# A helical minibinder against an EVE domain surface

A protein surface that mixes charged and nonpolar side chains poses a double problem. A binder has to cover the nonpolar groups while offering partners to any charges it shields from water. The target here, an EVE domain-containing protein from an Acidimicrobiaceae bacterium, presents such a surface to a minibinder of 66 residues. All structures and binding effects described here are computed, and none has been tested by experiment.

Target sequence: MKARRSSWKAEPLTVPQPIPPPARVWTRGEMGIIRRGYVPQIMDEKWFIFMEGDRLFAHRSWTGIGIYEATFARTRGGYVIESAVVTGDDTEYRRSSDEAESQTLEVLIISHLLGEEPSEEQLAGHHPVRKWEFMVPNVPKQMFLPRVIKRASPESDA

Starting binder: MLPFVKRLLEATLQLVRDMKRQGVSKRAILIEMDQLMDKVQVVFEANGIPKSDQTEFKTLVYEESQ

Here is the predicted structure of the unmutated complex.
């Protein structure tokens, strides 16, 4: 059930560029859910996310290319992201502004790991393709091409 | 699948075949197609394309890219 580096194709993030970490304070309960990660179940799902220790890794599912890394730090009230990076390799990923990438990282955690629908405010300013990506985990799933997902660990039926 | 979407799909699949013929690696093809799907998504949203057609489109492109 818990996503691991071996759960899907994962290539190391190259050319890390710091971005402002999302400011949100995550509760201990939320952190427990976040550590489960997310393994794609249909081709429309574009993100593979896992944690090792207090580090979160977010990869594009089609290529396995690492896009984000975030380091969580424990506080008395829960967790914060103390540092975050996005890939600076523009042959692999066409990034947006630092602020937009920071917001995307937060929304990925919310939508893919916490299973919450992003608010209209969180979706505002995002390109339509990003809004769609944030919503895919919250729609009913269908197995579209079984051989496409055969190398991922089995998950619950959708 | 709508005729407009079929034409877009065929053009995309031909691009993949052309890249293969030019010797472009599978990895490089997948990077390009992942990025191209972002642009195709804008077209899908602008034209109200059914979700099932969007999923089928992306799956076929992924298969061709293998």
């Amino acid at each position: 059930m818990k996503a691991r580096r071996s759960s899907w194709k994962a290539e190391p993030l190259t050319v890390p560029q710091p971005i402002p970490p999302p400011a949100r304070v995550w509760t201990r309960g939320e952190m427990g859910i976040i550590r489960r990660g997310y393994v794609p179940q249909i081709m429309d799902e574009k993100w593979f996310i896992f944690m090792e220790g207090d580090r979160l890794f977010a990869h594009r599912s089609w290529t396995g290319i690492g896009i984000y890394e975030a380091t969580f730090a424990r506080t008395r009230g829960g967790y914060v992201i103390e540092s975050a990076v996005v890939t600076g390799d523009d042959t692999e990923y066409r990034r947006s502004s630092d602020e937009a990438e920071s917001q995307t990282l937060e929304v990925l955690i919310i939508s893919h790991l916490l299973g919450e629908e992003p608010s209209e405010e969180q979706l505002a300013g995002h390109h339509p393709v990003r809004k769609w990506e944030f919503m895919v985990p919250n729609v009913p799933k269908q197995m579209f091409l079984p051989r496409v997902i055969k190398r991922a660990s089995p998950e619950s039926d959708a | 699948m709508l005729p407009f979407v079929k034409r877009l799909l065929e053009a995309t699949l031909q691009l993949v075949r052309d890249m293969k013929r030019q010797g472009v690696s599978k990895r490089a093809i997948l990077i390009e197609m992942d990025q191209l799907m972002d642009k195709v998504q804008v077209v899908f949203e602008a034209n109200g394309i059914p979700k099932s057609d969007q999923t089928e489109f992306k799956t076929l492109v992924y298969e061709e890219s293998q």

The starting binder docks through helices 2 and 3. On helix 2, Arg27 forms salt bridges with target Glu11 and Glu92, while Asp34 and Asp38 both pair with target Arg60. On helix 3, Lys51 and Thr55 engage target Asp44, and both helices pack around target Trp62. Each step mutates the working design, meaning the best one so far.

## Helices 2 and 3 around target Arg60 and Trp62

The first step, Asp38 to Leu in helix 2 with Thr55 to Lys in helix 3, is classed as affinity-reducing in the prediction. Binder Asp38 pairs with target Arg60, though it also lies near the like charge of target Glu133, and binder Thr55 hydrogen-bonds to target Asp44. The mutant cannot be placed reliably on the target. Loss of the salt bridge is a reasonable suspect, but either mutation could be responsible, and neither is kept.

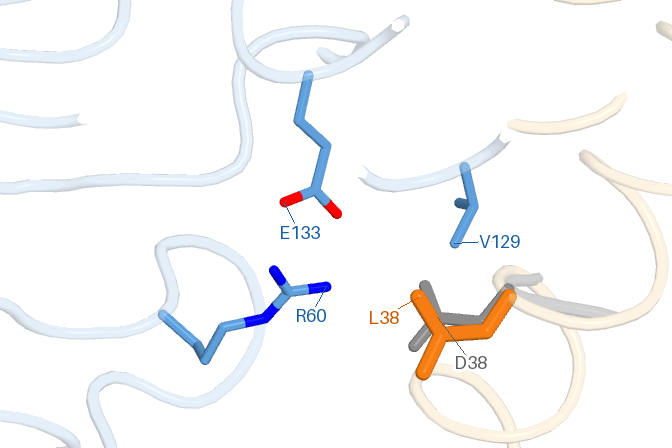
Binder Asp38 to Leu, laid onto the earlier pose, with the old side chain gray, the new one orange, and target Arg60, Val129 and Glu133 blue. These views use one predicted model apiece and draw its polar contacts as dashes; the description keeps to bonds found in a majority of the models.

After Met37 to Trp in helix 2 and Glu56 to Val in helix 3, the modelled interface is plausibly less stable. Binder Met37 rests against target Trp62, whereas binder Glu56 has no steady partner. A rigid indole may not fit where a flexible methionine does, but the mutant gives no dependable pose in which to check this. The pair is dropped.

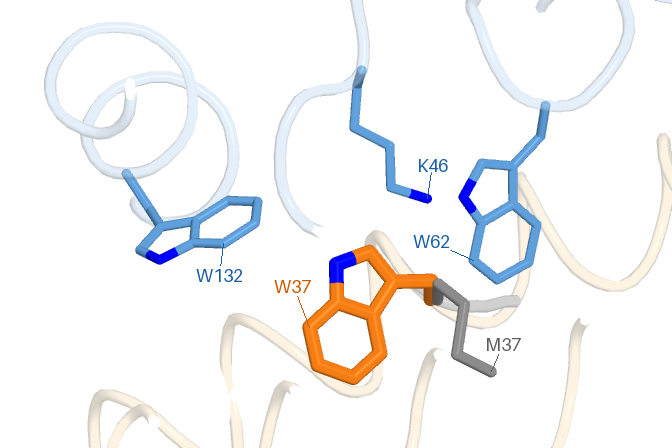
Binder Met37 to Trp, overlaid on the earlier pose beside target Lys46, Trp62 and Trp132.

Following Asp34 to Glu in helix 2 and Glu63 to Met in helix 3, predicted binding is reduced. Binder Asp34 bridges target Lys46 and Arg60 and touches Trp62, while binder Glu63 makes no lasting contact. Glutamate keeps the charge at position 34, so its extra length may be the difficulty, although the docking is uncertain and the mutations are not separated. Both are discarded.

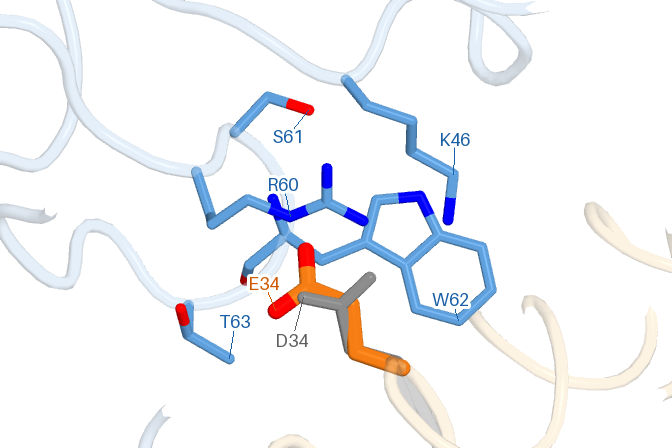
Binder Asp34 to Glu, overlaid on the earlier pose near target Lys46, Arg60 and Trp62.

The helix 2 mutant Ile31 to Arg is predicted to be affinity-reducing. The isoleucine packs against target Ile65 and Glu92, and with arginine the binder finds no convincing placement. Despite the nearby acid, this spot appears to prefer a compact nonpolar group. The starting binder remains the working design.

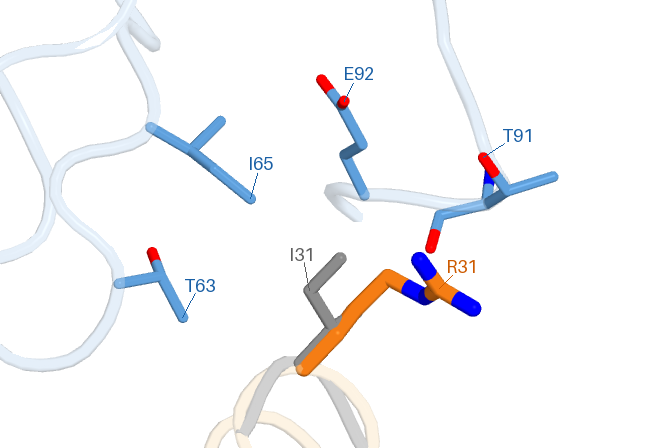
Binder Ile31 to Arg, overlaid on the earlier pose with target Thr63, Ile65, Thr91 and Glu92.

## Helices 3 and 1 on the flanks

With Lys58 to Phe and Glu63 to Asp, both in helix 3, the modelled interface is plausibly more stable. Binder Lys58 lies on target Trp62, but in the shifted pose Phe58 packs against target Met43 and Asp44. Binder Asp38 gains a salt bridge to target Lys46, and binder Thr55 loses its packing on Asp44. Position 63 has no steady contact in either form, which makes the new ring the likelier cause without proving it. Both mutations enter the working design.

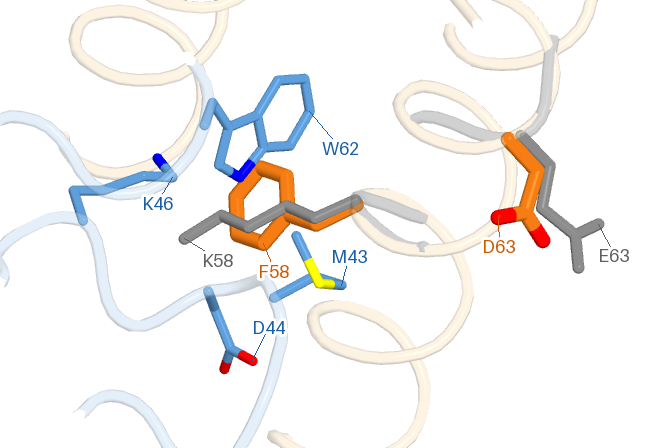
Binder Lys58 to Phe and Glu63 to Asp, with the old binder laid onto the new pose near target Met43, Asp44, Lys46 and Trp62.

Following Phe4 to Glu in helix 1, predicted binding is enhanced. Neither residue holds a steady contact with the target at this stage, and as the pose moves, binder Asp38 gives up its bridge to target Lys46. The contacts do not explain the gain. Glu4 is carried forward.

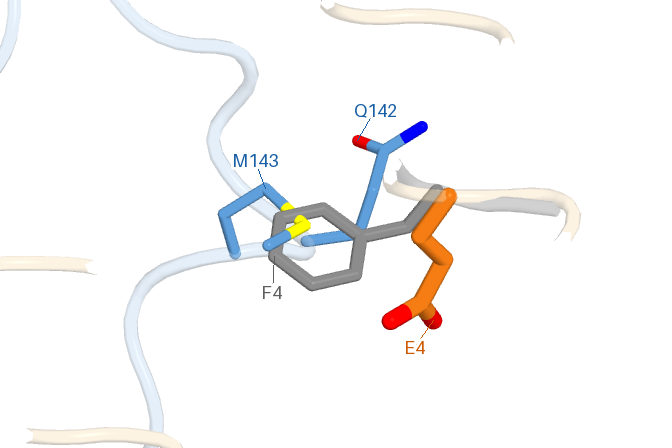
Binder Phe4 to Glu, shown in the new pose with target Gln142 and Met143.

The next mutant, Val16 to Ala in helix 1, is computed to be affinity-neutral. The pose shifts, but neither side chain engages the target, so the larger one seems dispensable. The working design keeps Val16.

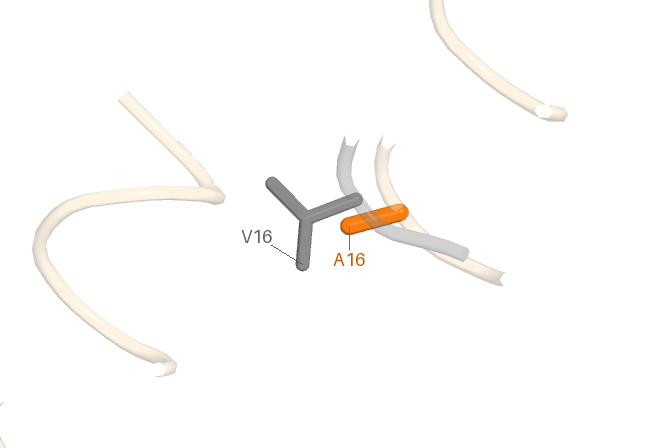
Binder Val16 to Ala, with no target residue close enough to draw.

After Leu30 to Gln in helix 2 and Thr55 to Arg in helix 3, the modelled interface is plausibly far less stable. Binder Leu30 grazes target Lys9, Trp62 and Thr63, and glutamine grazes only the last. Binder Thr55 packs on target Ile42 and hydrogen-bonds to Asp44, whereas arginine scarcely meets either. Binder Lys51 also loses its bridge to Asp44, although binder Asp38 regains target Lys46. As with the earlier lysine, a long basic side chain at position 55 may be a poor substitute for a short hydroxyl group. Neither mutation is kept.

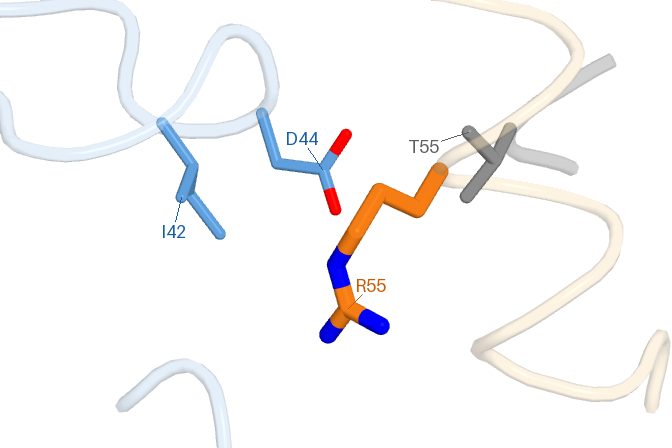
Binder Thr55 to Arg beside target Ile42 and Asp44.

Following Leu15 to Glu in helix 1, predicted binding is essentially unaltered. The leucine has no steady partner, while the glutamate reaches target Arg151 and the shifted pose joins binder Asp38 to target Lys46. New salt bridges need not bring a net gain, perhaps because both charges must shed water to form them. Leu15 stays.

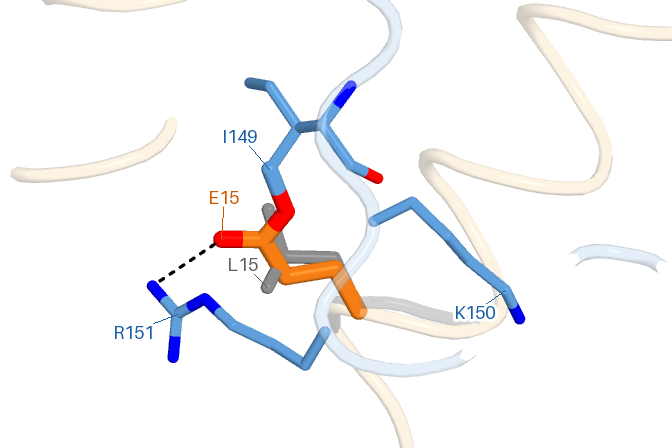
Binder Leu15 to Glu, shown in the new pose with target Ile149, Lys150 and Arg151.

The mutant combining Asp38 to Met in helix 2 with Tyr62 to Val in helix 3 is predicted to be strongly affinity-reducing. Position 38 trades its salt bridge with target Arg60 for packing on target Arg130. Binder Val62 still touches target Met43 and Trp62 but lacks the tyrosine's hydrogen bond to target Lys9. In the altered pose, binder Phe58 reaches Trp62 while binder Lys51 parts from target Asp44. The added packing apparently cannot repay the polar losses, and the pair is rejected.

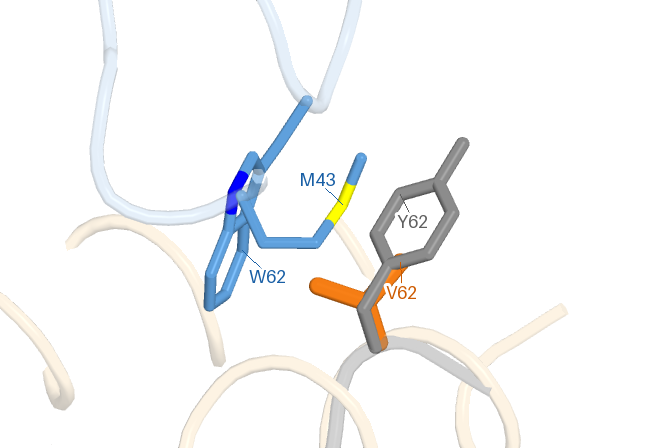
Binder Tyr62 to Val, shown in the new pose with target Met43 and Trp62.

After Glu4 to Asn in helix 1, the modelled interface is plausibly less stable. Neither residue contacts the target steadily, and the shift that brings binder Val42 onto target Val129 does not account for the loss. Since glutamate outperforms both phenylalanine and asparagine, its charge may matter, possibly by favoring the start of the helix. Glu4 is retained.

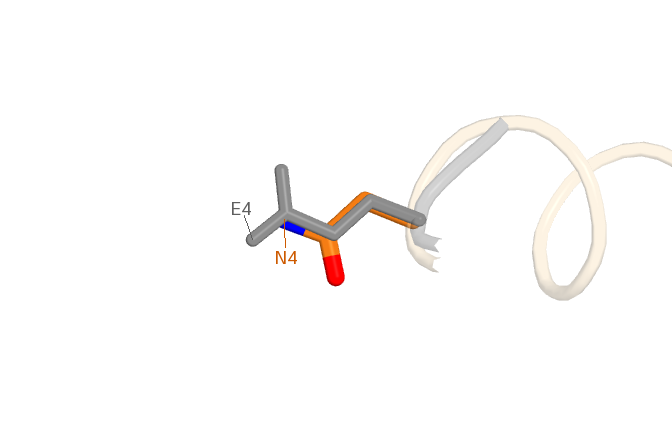
Binder Glu4 to Asn in the new pose, with no target residue near enough to show.

## Along helix 2 and its neighbors

Following Arg27 to Glu in helix 2 and Lys51 to Glu in helix 3, predicted binding is greatly reduced. Binder Arg27 pairs with target Glu11 and Glu92, and binder Lys51 with target Asp44. Reversing both charges would set acid against acid at each site, which probably explains why no reliable complex emerges. The individual costs are unknown, and both mutations are dropped.

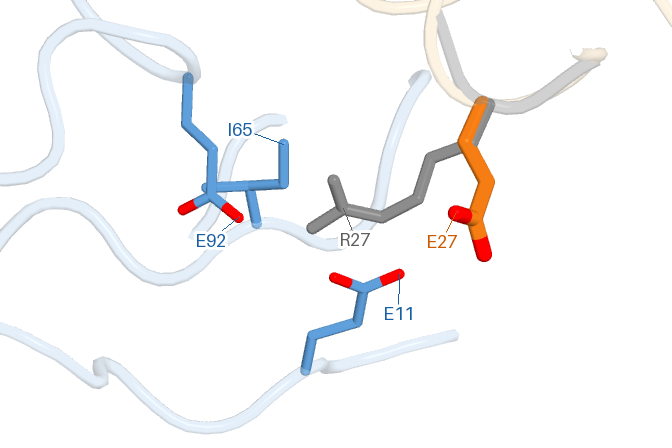
Binder Arg27 to Glu, overlaid on the earlier pose with target Glu11, Ile65 and Glu92.

The helix 2 double mutant Gln35 to Leu and Glu45 to Thr is computed to be strongly affinity-reducing. Binder Gln35 brushes target Glu92 and Tyr93, and the leucine brushes target Arg94 instead. Position 45, previously free, packs on target Trp132, while binder Asp38 and Val42 settle against target Val129. These contacts offer no clear reason for so large a loss. The working design is unchanged.

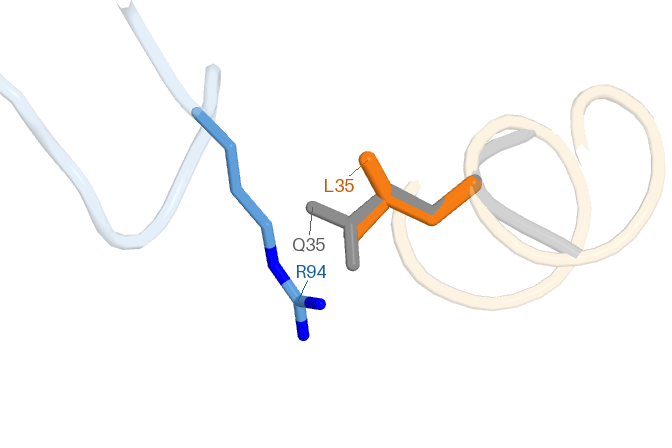
Binder Gln35 to Leu, shown in the new pose with target Arg94.

With Val16 to Ala in helix 1 and Lys39 to Pro in helix 2, the modelled interface is plausibly more stable. Binder Lys39 lies against target Phe134 and Met135, whereas the proline sits on target Trp132, and position 16 remains out of contact. In the new pose, binder Glu32 forms a salt bridge with target Arg94, and binder Asp34 adds packing and a backbone hydrogen bond with target Arg60. Binder Tyr62 loses its hydrogen bond to target Lys9.

Because Val16 to Ala alone is neutral on the same background, the gain points to the proline. Proline usually disrupts a helix, but here a local distortion may help helix 2 fit the surface. Both mutations join the working design.

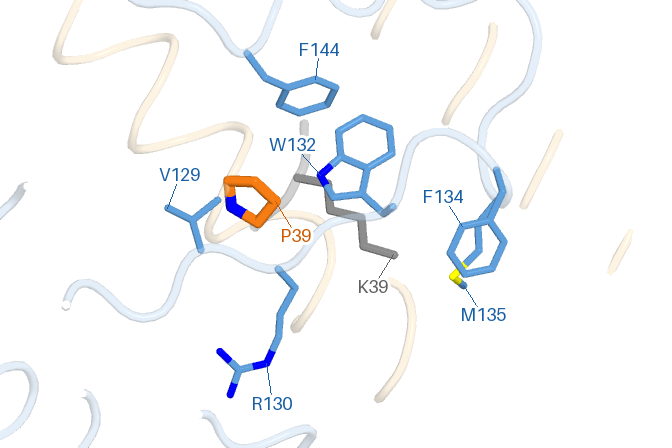
Binder Lys39 to Pro among target Trp132, Phe134, Met135 and Phe144.

Following Leu36 to Arg in helix 2 and Ile49 to Ser in the loop after it, predicted binding falls sharply. Binder Leu36 packs against target Trp132 and Val136, contacts that arginine does not keep, and position 49 has no steady partner either way. As the pose shifts, binder Leu8 leaves target Val139, binder Leu30 leaves target Trp62, and binder Gln35 loses its hydrogen bond to the backbone of target Arg94. A charge is probably unwelcome on this nonpolar patch, though the loop mutation may contribute. Neither is adopted.

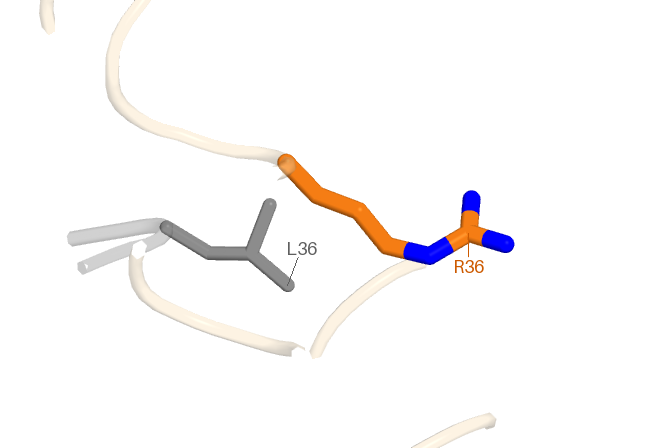
Binder Leu36 to Arg in the new pose, with no target residue within drawing range.

## Helices 1 and 2 around target Met135 and Arg60

The helix 1 mutant Arg21 to Lys is predicted to be affinity-neutral. It preserves the charge at a position with no steady target contact, which is consistent with the lack of effect. The working design retains Arg21.

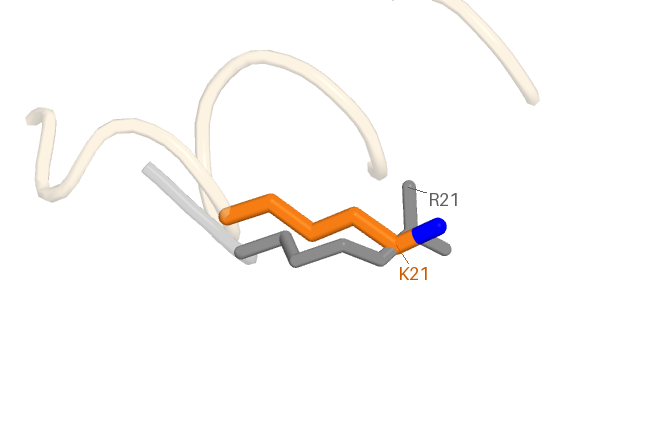
Binder Arg21 to Lys, with no target residue close enough to appear.

After Asp34 to Phe and Asp38 to Leu in helix 2, the modelled interface is plausibly much less stable. Both binder aspartates form salt bridges with target Arg60. In their place, Phe34 packs on target Lys46, Arg60 and Trp62, and Leu38 on target Lys46 and Trp132. Binder Leu30 also loses target Trp62 and Thr63, and binder Gln35 its bond to target Arg94. Covering basic residues while removing their counter-charges is the likely penalty, and the pair is discarded.

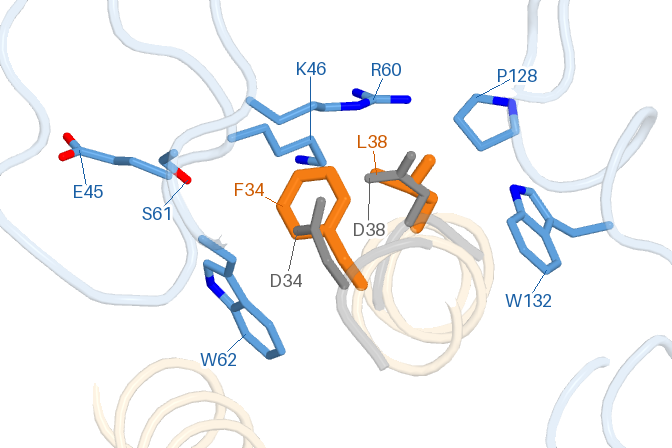
Binder Asp34 to Phe and Asp38 to Leu around target Lys46, Arg60, Trp62 and Trp132.

Following Ile31 to Asn and Glu32 to Tyr in helix 2, predicted binding is reduced. Binder Asn31 keeps the packing on target Ile65 and Glu92 and hydrogen-bonds to the backbone of target Thr91 and Glu92. Position 32 exchanges its salt bridge with target Arg94 for packing and a backbone hydrogen bond at target Met135. Binder Gln35 gains a bond to the Glu92 backbone, while binder Leu8 leaves target Val139. The new hydrogen bonds may merely replace those made with water, and the step is not carried forward.

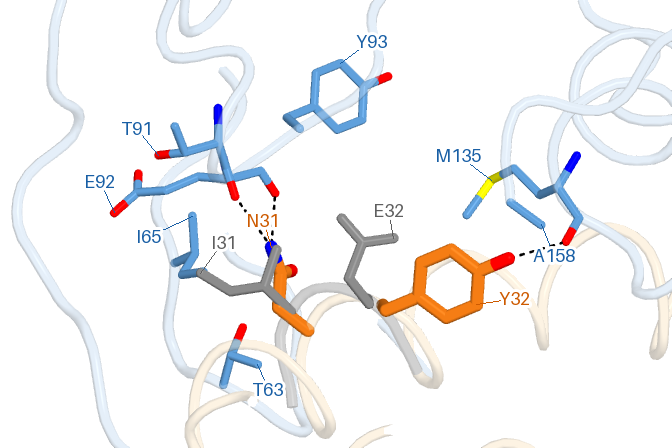
Binder Ile31 to Asn and Glu32 to Tyr near target Ile65, Thr91, Glu92 and Met135.

The mutant pairing Leu15 to Arg in helix 1 with Asp38 to Glu in helix 2 is computed to be affinity-reducing. Binder Leu15 now packs on target Met135, and arginine replaces this with a hydrogen bond to that residue's backbone. Binder Glu38 preserves the salt bridge to target Arg60. Either the lost packing or the longer acid could explain the decline, and neither mutation is kept.

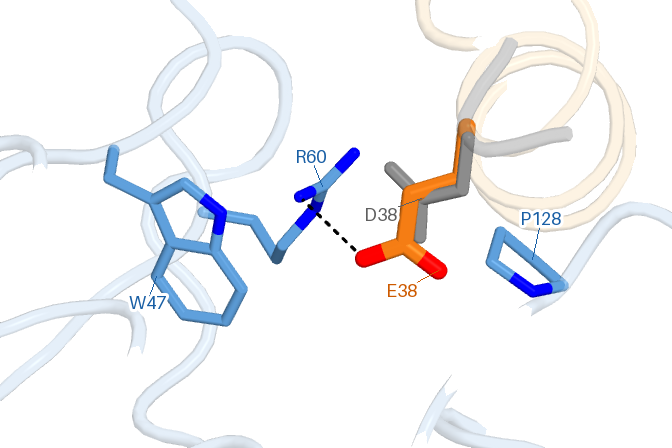
Binder Asp38 to Glu beside target Trp47, Arg60 and Pro128.

## The interface as a whole

The best design carries Phe4 to Glu, Val16 to Ala, Lys39 to Pro, Lys58 to Phe and Glu63 to Asp. It is predicted to bind far better than the starting binder, and its interface is modelled with confidence. Helix 1, initially out of contact, now lays Glu4 on target Met143, Leu8 on target Trp132 and Val139, and Leu15 on target Met135.

Final binder: MLPEVKRLLEATLQLARDMKRQGVSKRAILIEMDQLMDPVQVVFEANGIPKSDQTEFFTLVYDESQ

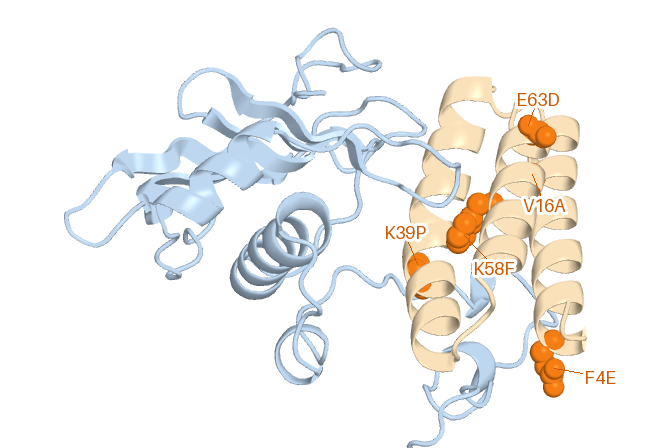
The final complex, with the target pale blue, the binder pale orange and side chains that differ from the start as orange spheres.

The predictions favor a binder that answers the target's charges: short acids at positions 34 and 38 for target Arg60, Arg27 for target Glu11 and Glu92, Glu32 for target Arg94, and Lys51 with the Thr55 hydroxyl for target Asp44.

They also favor nonpolar cover around these pairs. Binder Leu30, Met37, Val61 and Tyr62 surround target Trp62, the rings of binder Phe58 and Tyr62 meet target Met43, and binder Ile31 rests on target Ile65. A second patch, centered on target Trp132, takes binder Leu8, Leu36, Pro39 and Val40, with binder Val43 on target Met143 and Phe144.

The models disfavor reversing the paired charges, replacing the central aspartates with nonpolar or longer residues, putting arginine at binder position 31 or 36, and placing a long basic side chain at position 55. Of these warnings, only that against arginine at position 31 rests on a single mutation, so the others apply less surely to any one position.